Student: The target is a DUF2249 domain-containing protein from Hydrogenophilus, with this sequence: MSDPAVAHDKPWAEPPPGFTEVGCVTIDARTWLPPEPFNRTIETLETLHPDQWIRLLLYRHPLPLFDALDEWGWRYSCHDHGDGTVEIHIWKPLP

The starting binder is this nanobody: QVQLAESGGGLVQAGGSLRLSCAASGRDYYGISMGWFRQAPGKERDFVAGIDEFYGDTYYADSVKGRFTITRDNYKNTLYLQMDSLKPEDTAVYYCKGDFYDRDTRKFEEVWGQGTLVTVSS

The predicted pose of the binder on its target:
Amino acid sequence: MSDPAVAHDKPWAEPPPGFTEVGCVTIDARTWLPPEPFNRTIETLETLHPDQWIRLLLYRHPLPLFDALDEWGWRYSCHDHGDGTVEIHIWKPLP
Amino acid sequence: QVQLAESGGGLVQAGGSLRLSCAASGRDYYGISMGWFRQAPGKERDFVAGIDEFYGDTYYADSVKGRFTITRDNYKNTLYLQMDSLKPEDTAVYYCKGDFYDRDTRKFEEVWGQGTLVTVSS
């Protein structure tokens, strides 16, 4: 089962302030190579509804992505997991 | 649309150095990756070096590894190629390539510069 909407046994970080799991769009890119994680993230950002947010799963920190998100005006938070993977939340700034 | 413009090519003696620059210009795009390719007369265009904008990894063709260094200046939207220990076989037209997402057309686009000639004399 690789559907991102299916609950995993791992504890996910709490949704961003003002959001819930219902609005979560999960991108599991822990085994992907560039440009796939970037392309999927961009496509998702460009169609994201105001009540949605992204949970992006990666095998390491994407420092250049963080710089890009800041430049583009997106909020993000980074949550390290015990197995070395990283959970990134991305959402629209609140009004 | 994103446009790429190379500069820094020229004539140099074997063992010398050159620094190529590639300036990206345009609005409303996401930069995905950038790189350098080169084409010698009568040959196919070959990969030289690249950098991804997600993790920041750099990649080099075996023929230039250890001699060429790719870097990026995010503040100036400029890609650089530092070429050291140049050899006659490095003679080629060097092209900058970028992969972008155009936010107006909502399309992924591959963009090439016009090329800059590097000639390495023996």
């Amino acid at each position: 089962m690789s559907d991102p909407a299916v609950a995993h046994d791992k504890p996910w970080a709490e949704p961003p302030p003002g959001f819930t799991e219902v609005g979560c769009v999960t991108i599991d890119a822990r085994t992907w190579l560039p440009p796939e994680p970037f392309n999927r993230t961009i496509e998702t950002l460009e169609t994201l509804h105001p009540d949605q947010w992204i949970r992006l799963l990666l095998y390491r920190h994407p420092l250049p992505l963080f710089d890009a998100l800041d430049e583009w005006g997106w909020r993000y938070s980074c949550h390290d997991h015990g197995d070395g993977t990283v959970e990134i939340h991305i959402w629209k700034p609140l009004p | 649309q994103v446009q790429l413009a190379e500069s820094g090519g020229g004539l140099v003696q074997a063992g010398g150095s050159l620094r190529l620059s590639c300036a990206a210009s345009g609005r409303d795009y996401y930069g995905i990756s950038m790189g350098w390719f080169r084409q010698a007369p009568g040959k196919e265009r070959d990969f030289v070096a690249g950098i991804d904008e997600f993790y920041g990894d750099t990649y080099y063709a075996d023929s230039v590894k250890g001699r060429f260094t790719i870097t990026r200046d995010n503040y100036k939207n400029t890609l650089y190629l530092q070429m050291d220990s140049l050899k006659p076989e490095d003679t080629a037209v060097y092209y900058c390539k970028g992969d972008f997402y155009d936010r107006d057309t909502r399309k992924f686009e591959e963009v090439w510069g016009q090329g800059t000639l590097v000639t390495v004399s023996s």

With each chain numbered sequentially, how does the nanobody sit?

Tutor: All structures and binding outcomes here are computed, not measured. The nanobody covers a largely hydrophobic patch of helices, loops and a strand. In CDR1, Tyr30 lies against target Ile42 and Trp72 and hydrogen-bonds to Glu46, while Ile32 meets target Phe38 and Ile42.

In CDR2, Phe54 nestles among target Pro37, Phe38, Leu58, Pro62 and Leu65. Tyr55 covers target Pro34 and Leu58 through Pro62, and Asp57 forms a salt bridge with target Arg60. From CDR3, Tyr101 rests on target Ile42 and Glu46, Arg103 pairs with that glutamate, and Phe108 meets target Asn39 and Glu43.

Student: Each round mutates the best design so far and is compared with it. What is predicted for Tyr30 to Arg with Tyr55 to Leu?

Tutor: Decline, and a large one. The variant cannot be placed reliably, so its contacts are unknown. Both mutations remove aromatic rings from hydrophobic surfaces, which may explain it. The starting design stays.

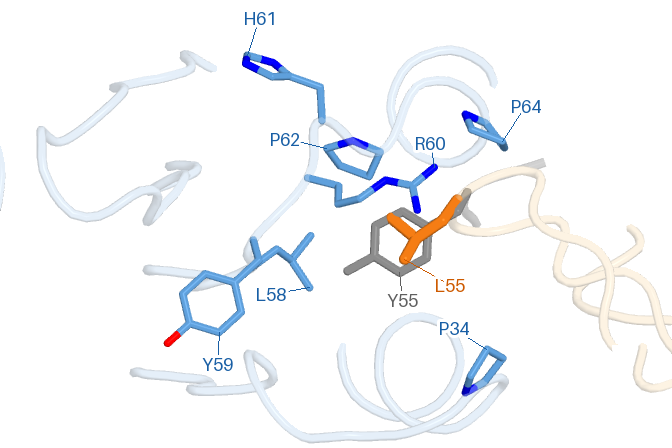
Tyr55 to Leu near target Pro34, Leu58 and Pro62, with the old side chain gray, the new one orange and target residues blue. In every panel, a dashed line is a polar contact in that particular model; the description keeps to bonds found in a majority of the models.

Student: Would Phe54 to Leu, Tyr55 to Phe and CDR3's Arg106 to Val be expected to bind better or worse?

Tutor: Far worse, with no dependable pose. Arg106 only grazes target Glu46, whereas Phe54 is well surrounded. Losing that ring is a plausible cause, though the mutations cannot be separated.

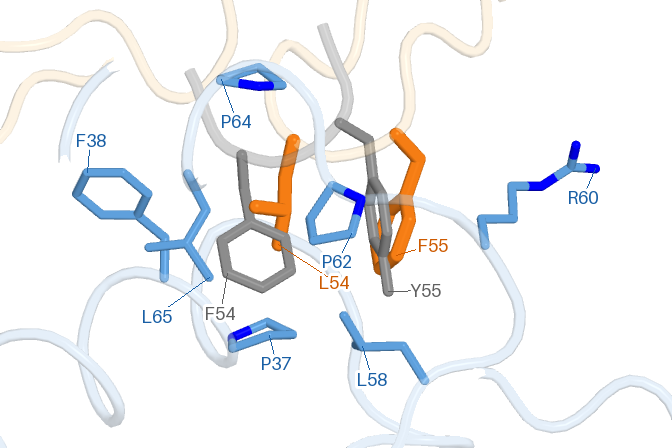
Phe54 to Leu and Tyr55 to Phe beside target Phe38, Leu58 and Pro62.

Student: Is Tyr30 to Trp with CDR2's Glu53 to Leu predicted to be the better binder?

Tutor: Yes, predicted better, and both mutations carry forward. Trp30 retains tyrosine's contacts, including the hydrogen bond, and also reaches target Phe38, Leu45, Ala68, Leu69 and Trp74. The larger ring seems to fill the hydrophobic space between the helices more fully.

Glu53 lay against target Phe38; Leu53 only brushes it, Pro64 and Leu65. Binder Asn74 also gains a hydrogen bond to target Asp67, so tryptophan cannot take sole credit.

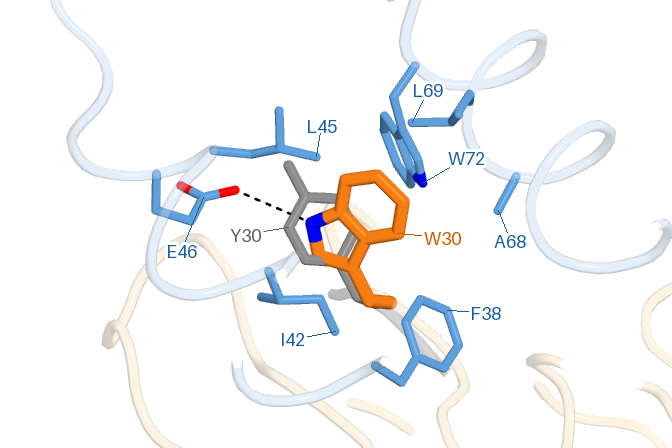
Tyr30 to Trp among target Phe38, Ile42, Leu45, Glu46 and Trp72.

Student: What is the prediction for Phe54 to Ile with Arg103 to Lys?

Tutor: Decline, a steep one, without a trustworthy pose. Branched isoleucine may fit poorly where the flat ring sits. Lysine keeps the charge but may not reproduce arginine's contacts with target Glu46 and Trp72.

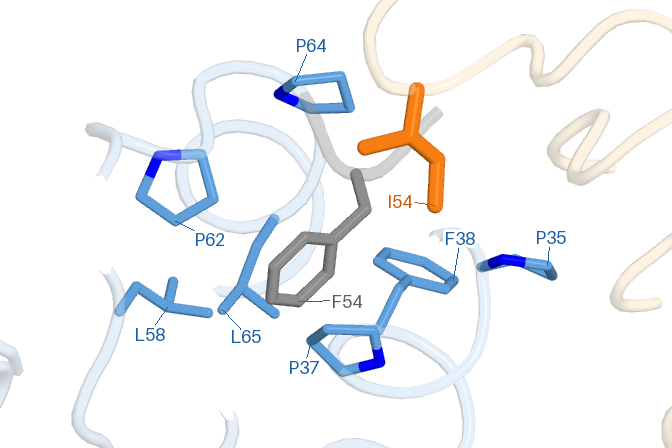
Phe54 to Ile near target Pro37, Phe38 and Leu65.

Student: Should Tyr29 to Phe, Phe54 to Asp and Tyr55 to Glu model better or worse?

Tutor: Far worse, and the placement is uncertain. Two acids replace rings on a mostly nonpolar surface, where shedding water would probably be costly. Tyr29 in CDR1 hydrogen-bonds to target Trp72 through the backbone, which phenylalanine could in principle preserve.

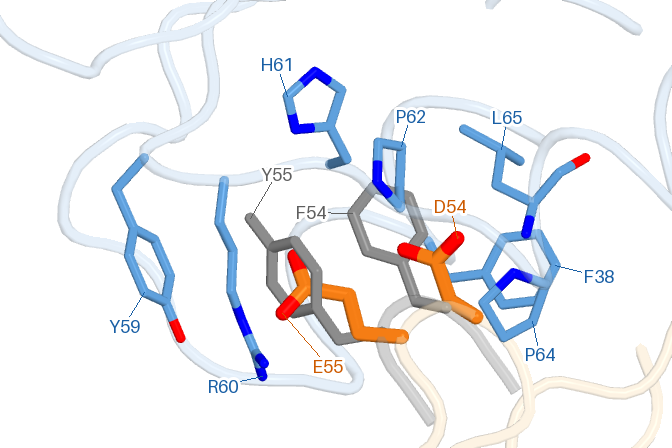
Phe54 to Asp and Tyr55 to Glu, laid onto the earlier pose near target Phe38, Arg60 and Pro62.

Student: Does Ile32 to Ala with Asp57 to Glu give a better predicted binder?

Tutor: No, predicted far worse. Ala32 still touches target Phe38 but no longer reaches Ile42, while Glu57 keeps the bridge to target Arg60. Binder Trp30 loses its hydrogen bond, Tyr55 leaves target His61, and Phe108 trades target Glu43 for Phe38. Lost bulk or the longer acid may unsettle the wider fit.

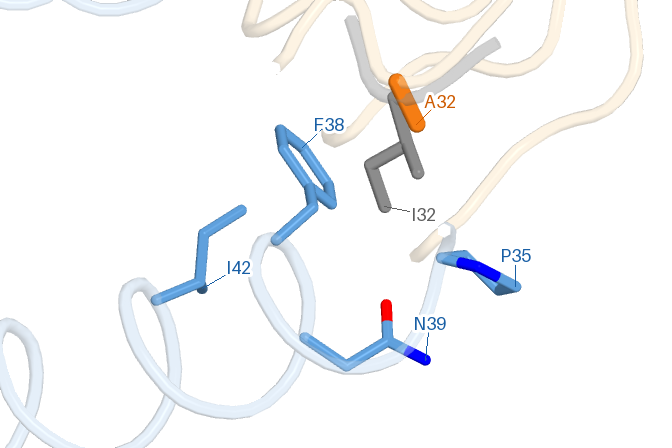
Ile32 to Ala beside target Phe38 and Ile42.

Student: How would you sum up the prediction for Tyr55 to Arg, Asp57 to Asn and Arg103 to Lys?

Tutor: A large decline, with no reliable pose. Beside target Arg60, the binder gains a positive charge and loses a negative one, which could turn attraction into repulsion. Lys103 may contribute too.

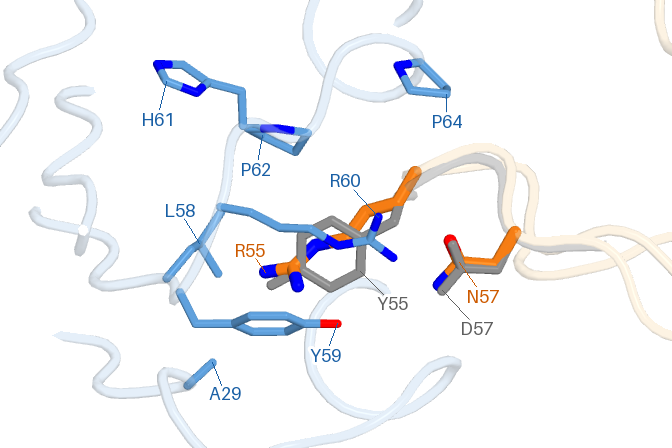
Tyr55 to Arg and Asp57 to Asn, laid onto the earlier pose near target Leu58, Arg60 and Pro62.

Student: Better or worse in prediction: CDR1's Asp28 to Asn with Tyr55 to Phe?

Tutor: Better, and both are kept. Phe55 still covers target Pro34, Leu58, Arg60 and Pro62, though no longer Tyr59 or His61, so the hydroxyl appears dispensable. Asn28 skims target Trp72 just as aspartate did. These contacts do not explain the gain, but they make Phe55 a less likely culprit in round two.

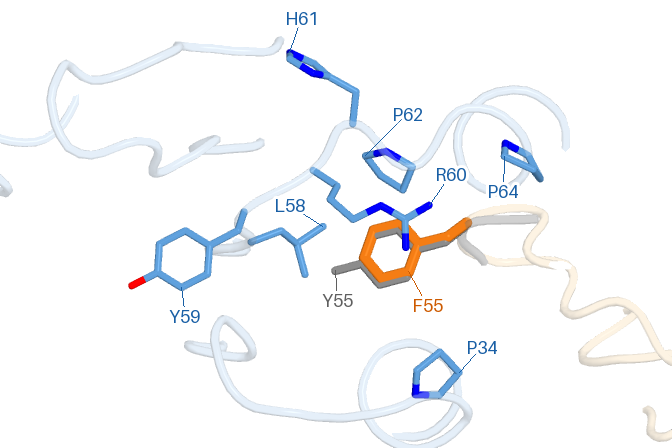
Tyr55 to Phe beside target Pro34, Leu58, Arg60 and Pro62.

Student: Is Phe54 to Leu with Phe55 to Arg predicted to bind better?

Tutor: No, far worse, with the pose unresolved. Both neighbouring rings around target Leu58 and Pro62 are gone, and the new arginine may be repelled by target Arg60.

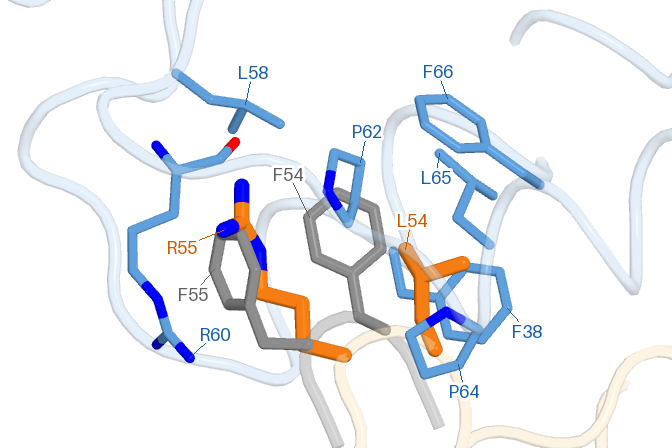
Phe54 to Leu and Phe55 to Arg, laid onto the earlier pose near target Leu58, Arg60 and Pro62.

Student: What is expected from Leu53 to Trp, Phe54 to Leu and Asp57 to Gly?

Tutor: Decline, again large, and no convincing placement emerges. Glycine cannot pair with target Arg60, and leucine offers less surface than Phe54. Extra bulk at lightly engaged position 53 does not rescue the combination.

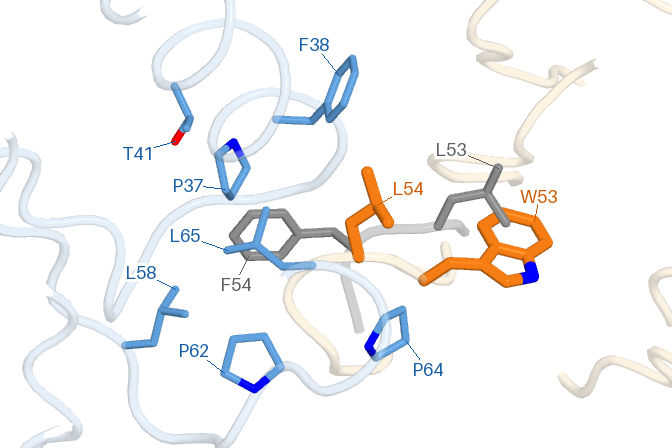
Phe54 to Leu and Leu53 to Trp near target Phe38, Pro64 and Leu65.

Student: Would Trp30 to Tyr with Leu53 to Arg come out better or worse in the predictions?

Tutor: Far worse. Tyr30 keeps the hydrogen bond but gives up target Phe38, Leu45, Ala68 and Leu69. Arg53 does more than leucine did, resting on target Phe38 and Ala68, making a backbone hydrogen bond with Leu65 and forming a salt bridge with Glu71.

Elsewhere, binder Phe54 gains target Leu56 and Phe108 gains target Ile42, but Ile32 loses Ile42, and Asp52 and Phe55 leave target Pro34. The new contacts apparently cannot offset the lost packing.

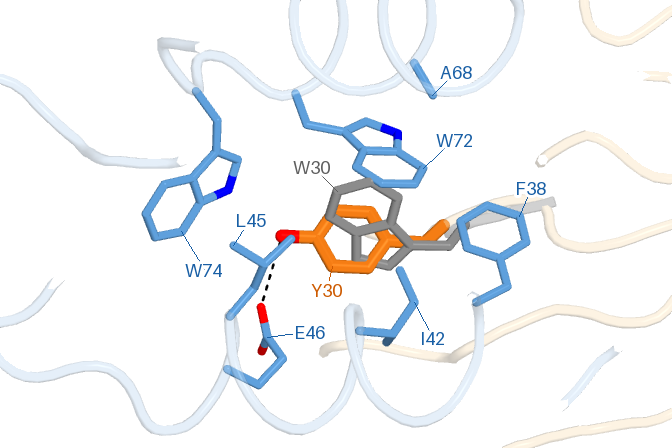
Trp30 to Tyr among target Phe38, Ile42, Leu45 and Trp72.

Student: Is the predicted binding better with Phe54 to Ala and Arg106 to Ile?

Tutor: No, far worse, and the pose is unreliable. Arg106 has no lasting target contact, so suspicion falls on alanine, which would leave the space between target Phe38, Leu58 and Leu65 largely empty.

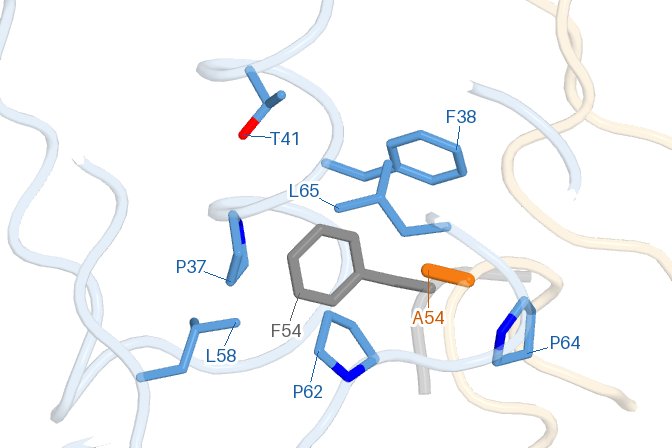
Phe54 to Ala, laid onto the earlier pose near target Phe38, Leu58 and Leu65.

Student: What word describes the prediction for Asp57 to Gly, Tyr101 to Asp and Arg103 to Ile?

Tutor: Decline, a severe one, with no settled placement. The salt bridges to target Arg60 and Glu46 both lose their partners. An acid also replaces the ring beside target Ile42 and Glu46, probably adding repulsion.

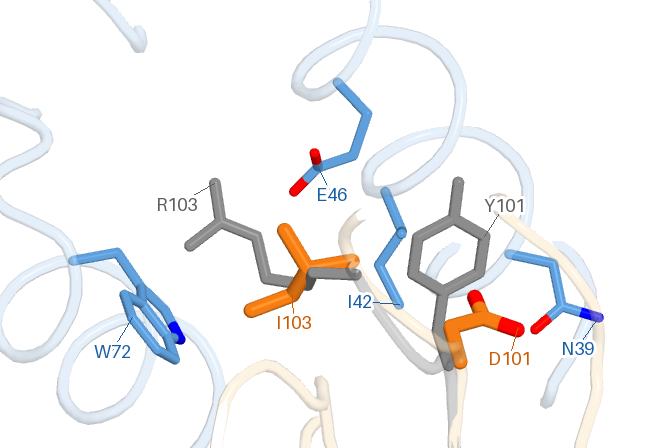
Arg103 to Ile and Tyr101 to Asp, laid onto the earlier pose near target Ile42, Glu46 and Trp72.

Student: Take Gly31 to Asn and Met34 to Gln in CDR1, plus Asp52 to Glu in CDR2. Predicted better or worse?

Tutor: Better, and all three carry forward. Asn31 grazes target Phe38 as glycine did, binder position 34 still makes no consistent contact, and Glu52 rests on target Pro34 like aspartate before it. The contacts leave this gain unexplained.

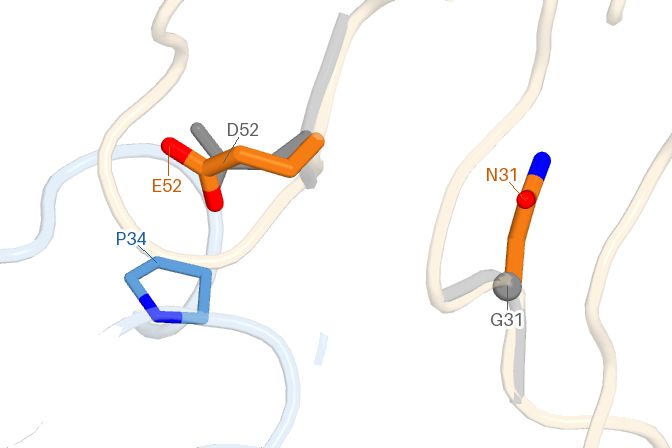
Asp52 to Glu and Gly31 to Asn, shown with target Pro34.

Student: Do Trp30 to Phe and Phe108 to Lys make a better predicted binder?

Tutor: No, predicted worse. Phe30 holds only target Ile42 and Trp72, losing the deeper contacts and the hydrogen bond to Glu46. Lys108 merely brushes target Asn39 and makes no salt bridge with Glu43, which the ring used to touch. Binder Asn28 settles closer to target Trp72, but that seems too little compensation.

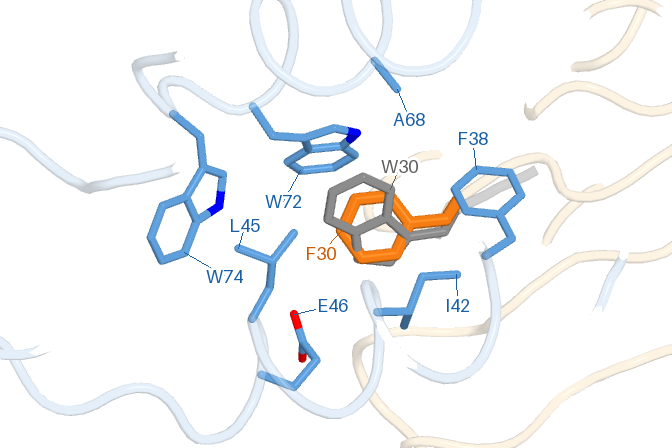
Trp30 to Phe near target Ile42, Glu46 and Trp72.

Student: A verdict on the modelled effect of Phe54 to Tyr with Asp57 to Gln?

Tutor: Decline, and large, without a credible pose. Tyrosine keeps the ring, but its hydroxyl may be unwelcome in that nonpolar pocket. Neutral glutamine also forfeits the salt bridge to target Arg60, so either could be responsible.

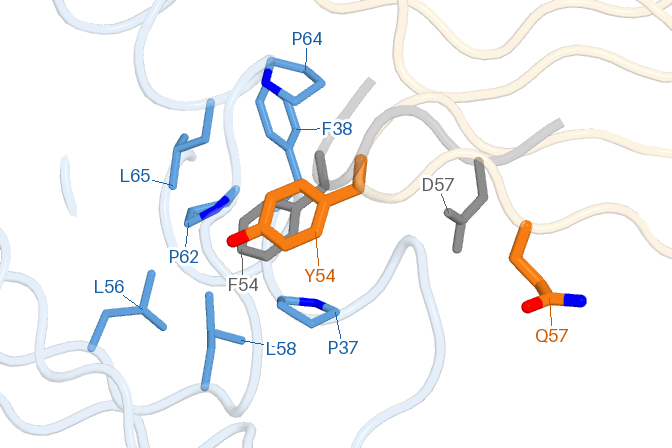
Phe54 to Tyr and Asp57 to Gln near target Phe38, Leu58 and Leu65.

Student: Are Tyr29 to Ser, Glu52 to Arg and Tyr101 to Phe expected to bind better or worse?

Tutor: Far worse, with the placement in doubt. Serine removes a ring that lightly touches target Trp72, arginine reverses the charge beside target Pro34, and phenylalanine drops a hydroxyl near target Glu46. The earlier contacts single out no cause.

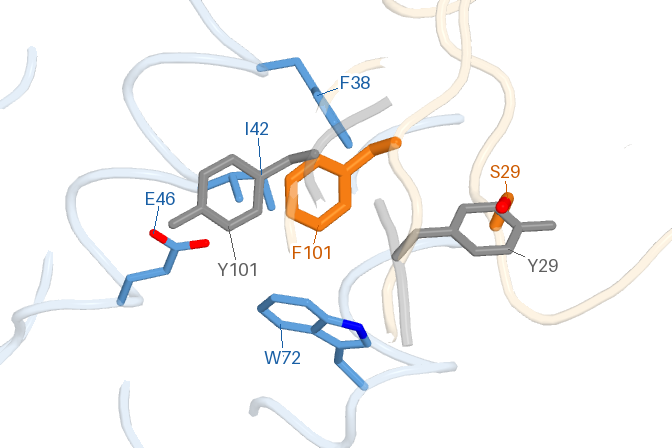
Tyr101 to Phe and Tyr29 to Ser near target Ile42, Glu46 and Trp72.

Student: Which design is best overall?

Tutor: The one from round fourteen, which has a confidently modelled interface and is predicted to bind far better than the start. It carries Asp28 to Asn, Tyr30 to Trp, Gly31 to Asn, Met34 to Gln, Asp52 to Glu, Glu53 to Leu and Tyr55 to Phe.

Its sequence is: QVQLAESGGGLVQAGGSLRLSCAASGRNYWNISQGWFRQAPGKERDFVAGIELFFGDTYYADSVKGRFTITRDNYKNTLYLQMDSLKPEDTAVYYCKGDFYDRDTRKFEEVWGQGTLVTVSS

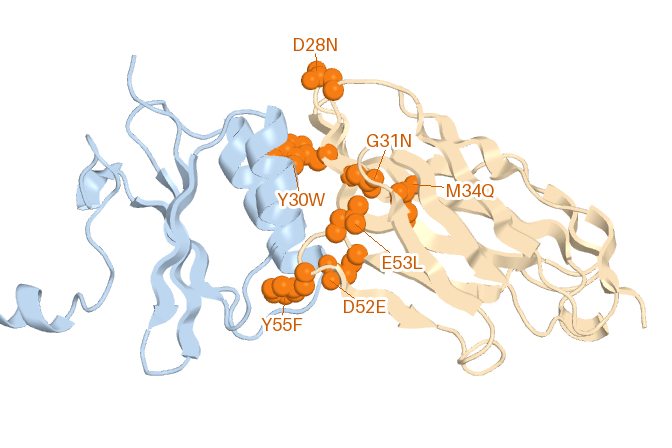
The final complex, with the target pale blue, the binder pale orange and side chains that differ from the start as orange spheres.

Student: So what does this target want from a binder?

Tutor: The predictions favor hydrophobic rings flanked by complementary charges. At binder position 30 they favor tryptophan, which reaches between the helices while hydrogen-bonding to target Glu46. They favor phenylalanine at 54, where every variant with a replacement fares far worse, and an aromatic ring at 55, with phenylalanine in the best design.

Around these, they favor keeping Ile32 against target Phe38 and Ile42, Tyr101 and Phe108 along that same helix, Asp57 paired with target Arg60, and Arg103 paired with target Glu46.

They argue against shrinking the rings, putting charges at 54 or 55, and removing either salt bridge. Because every round combines mutations, each single-position preference remains an inference.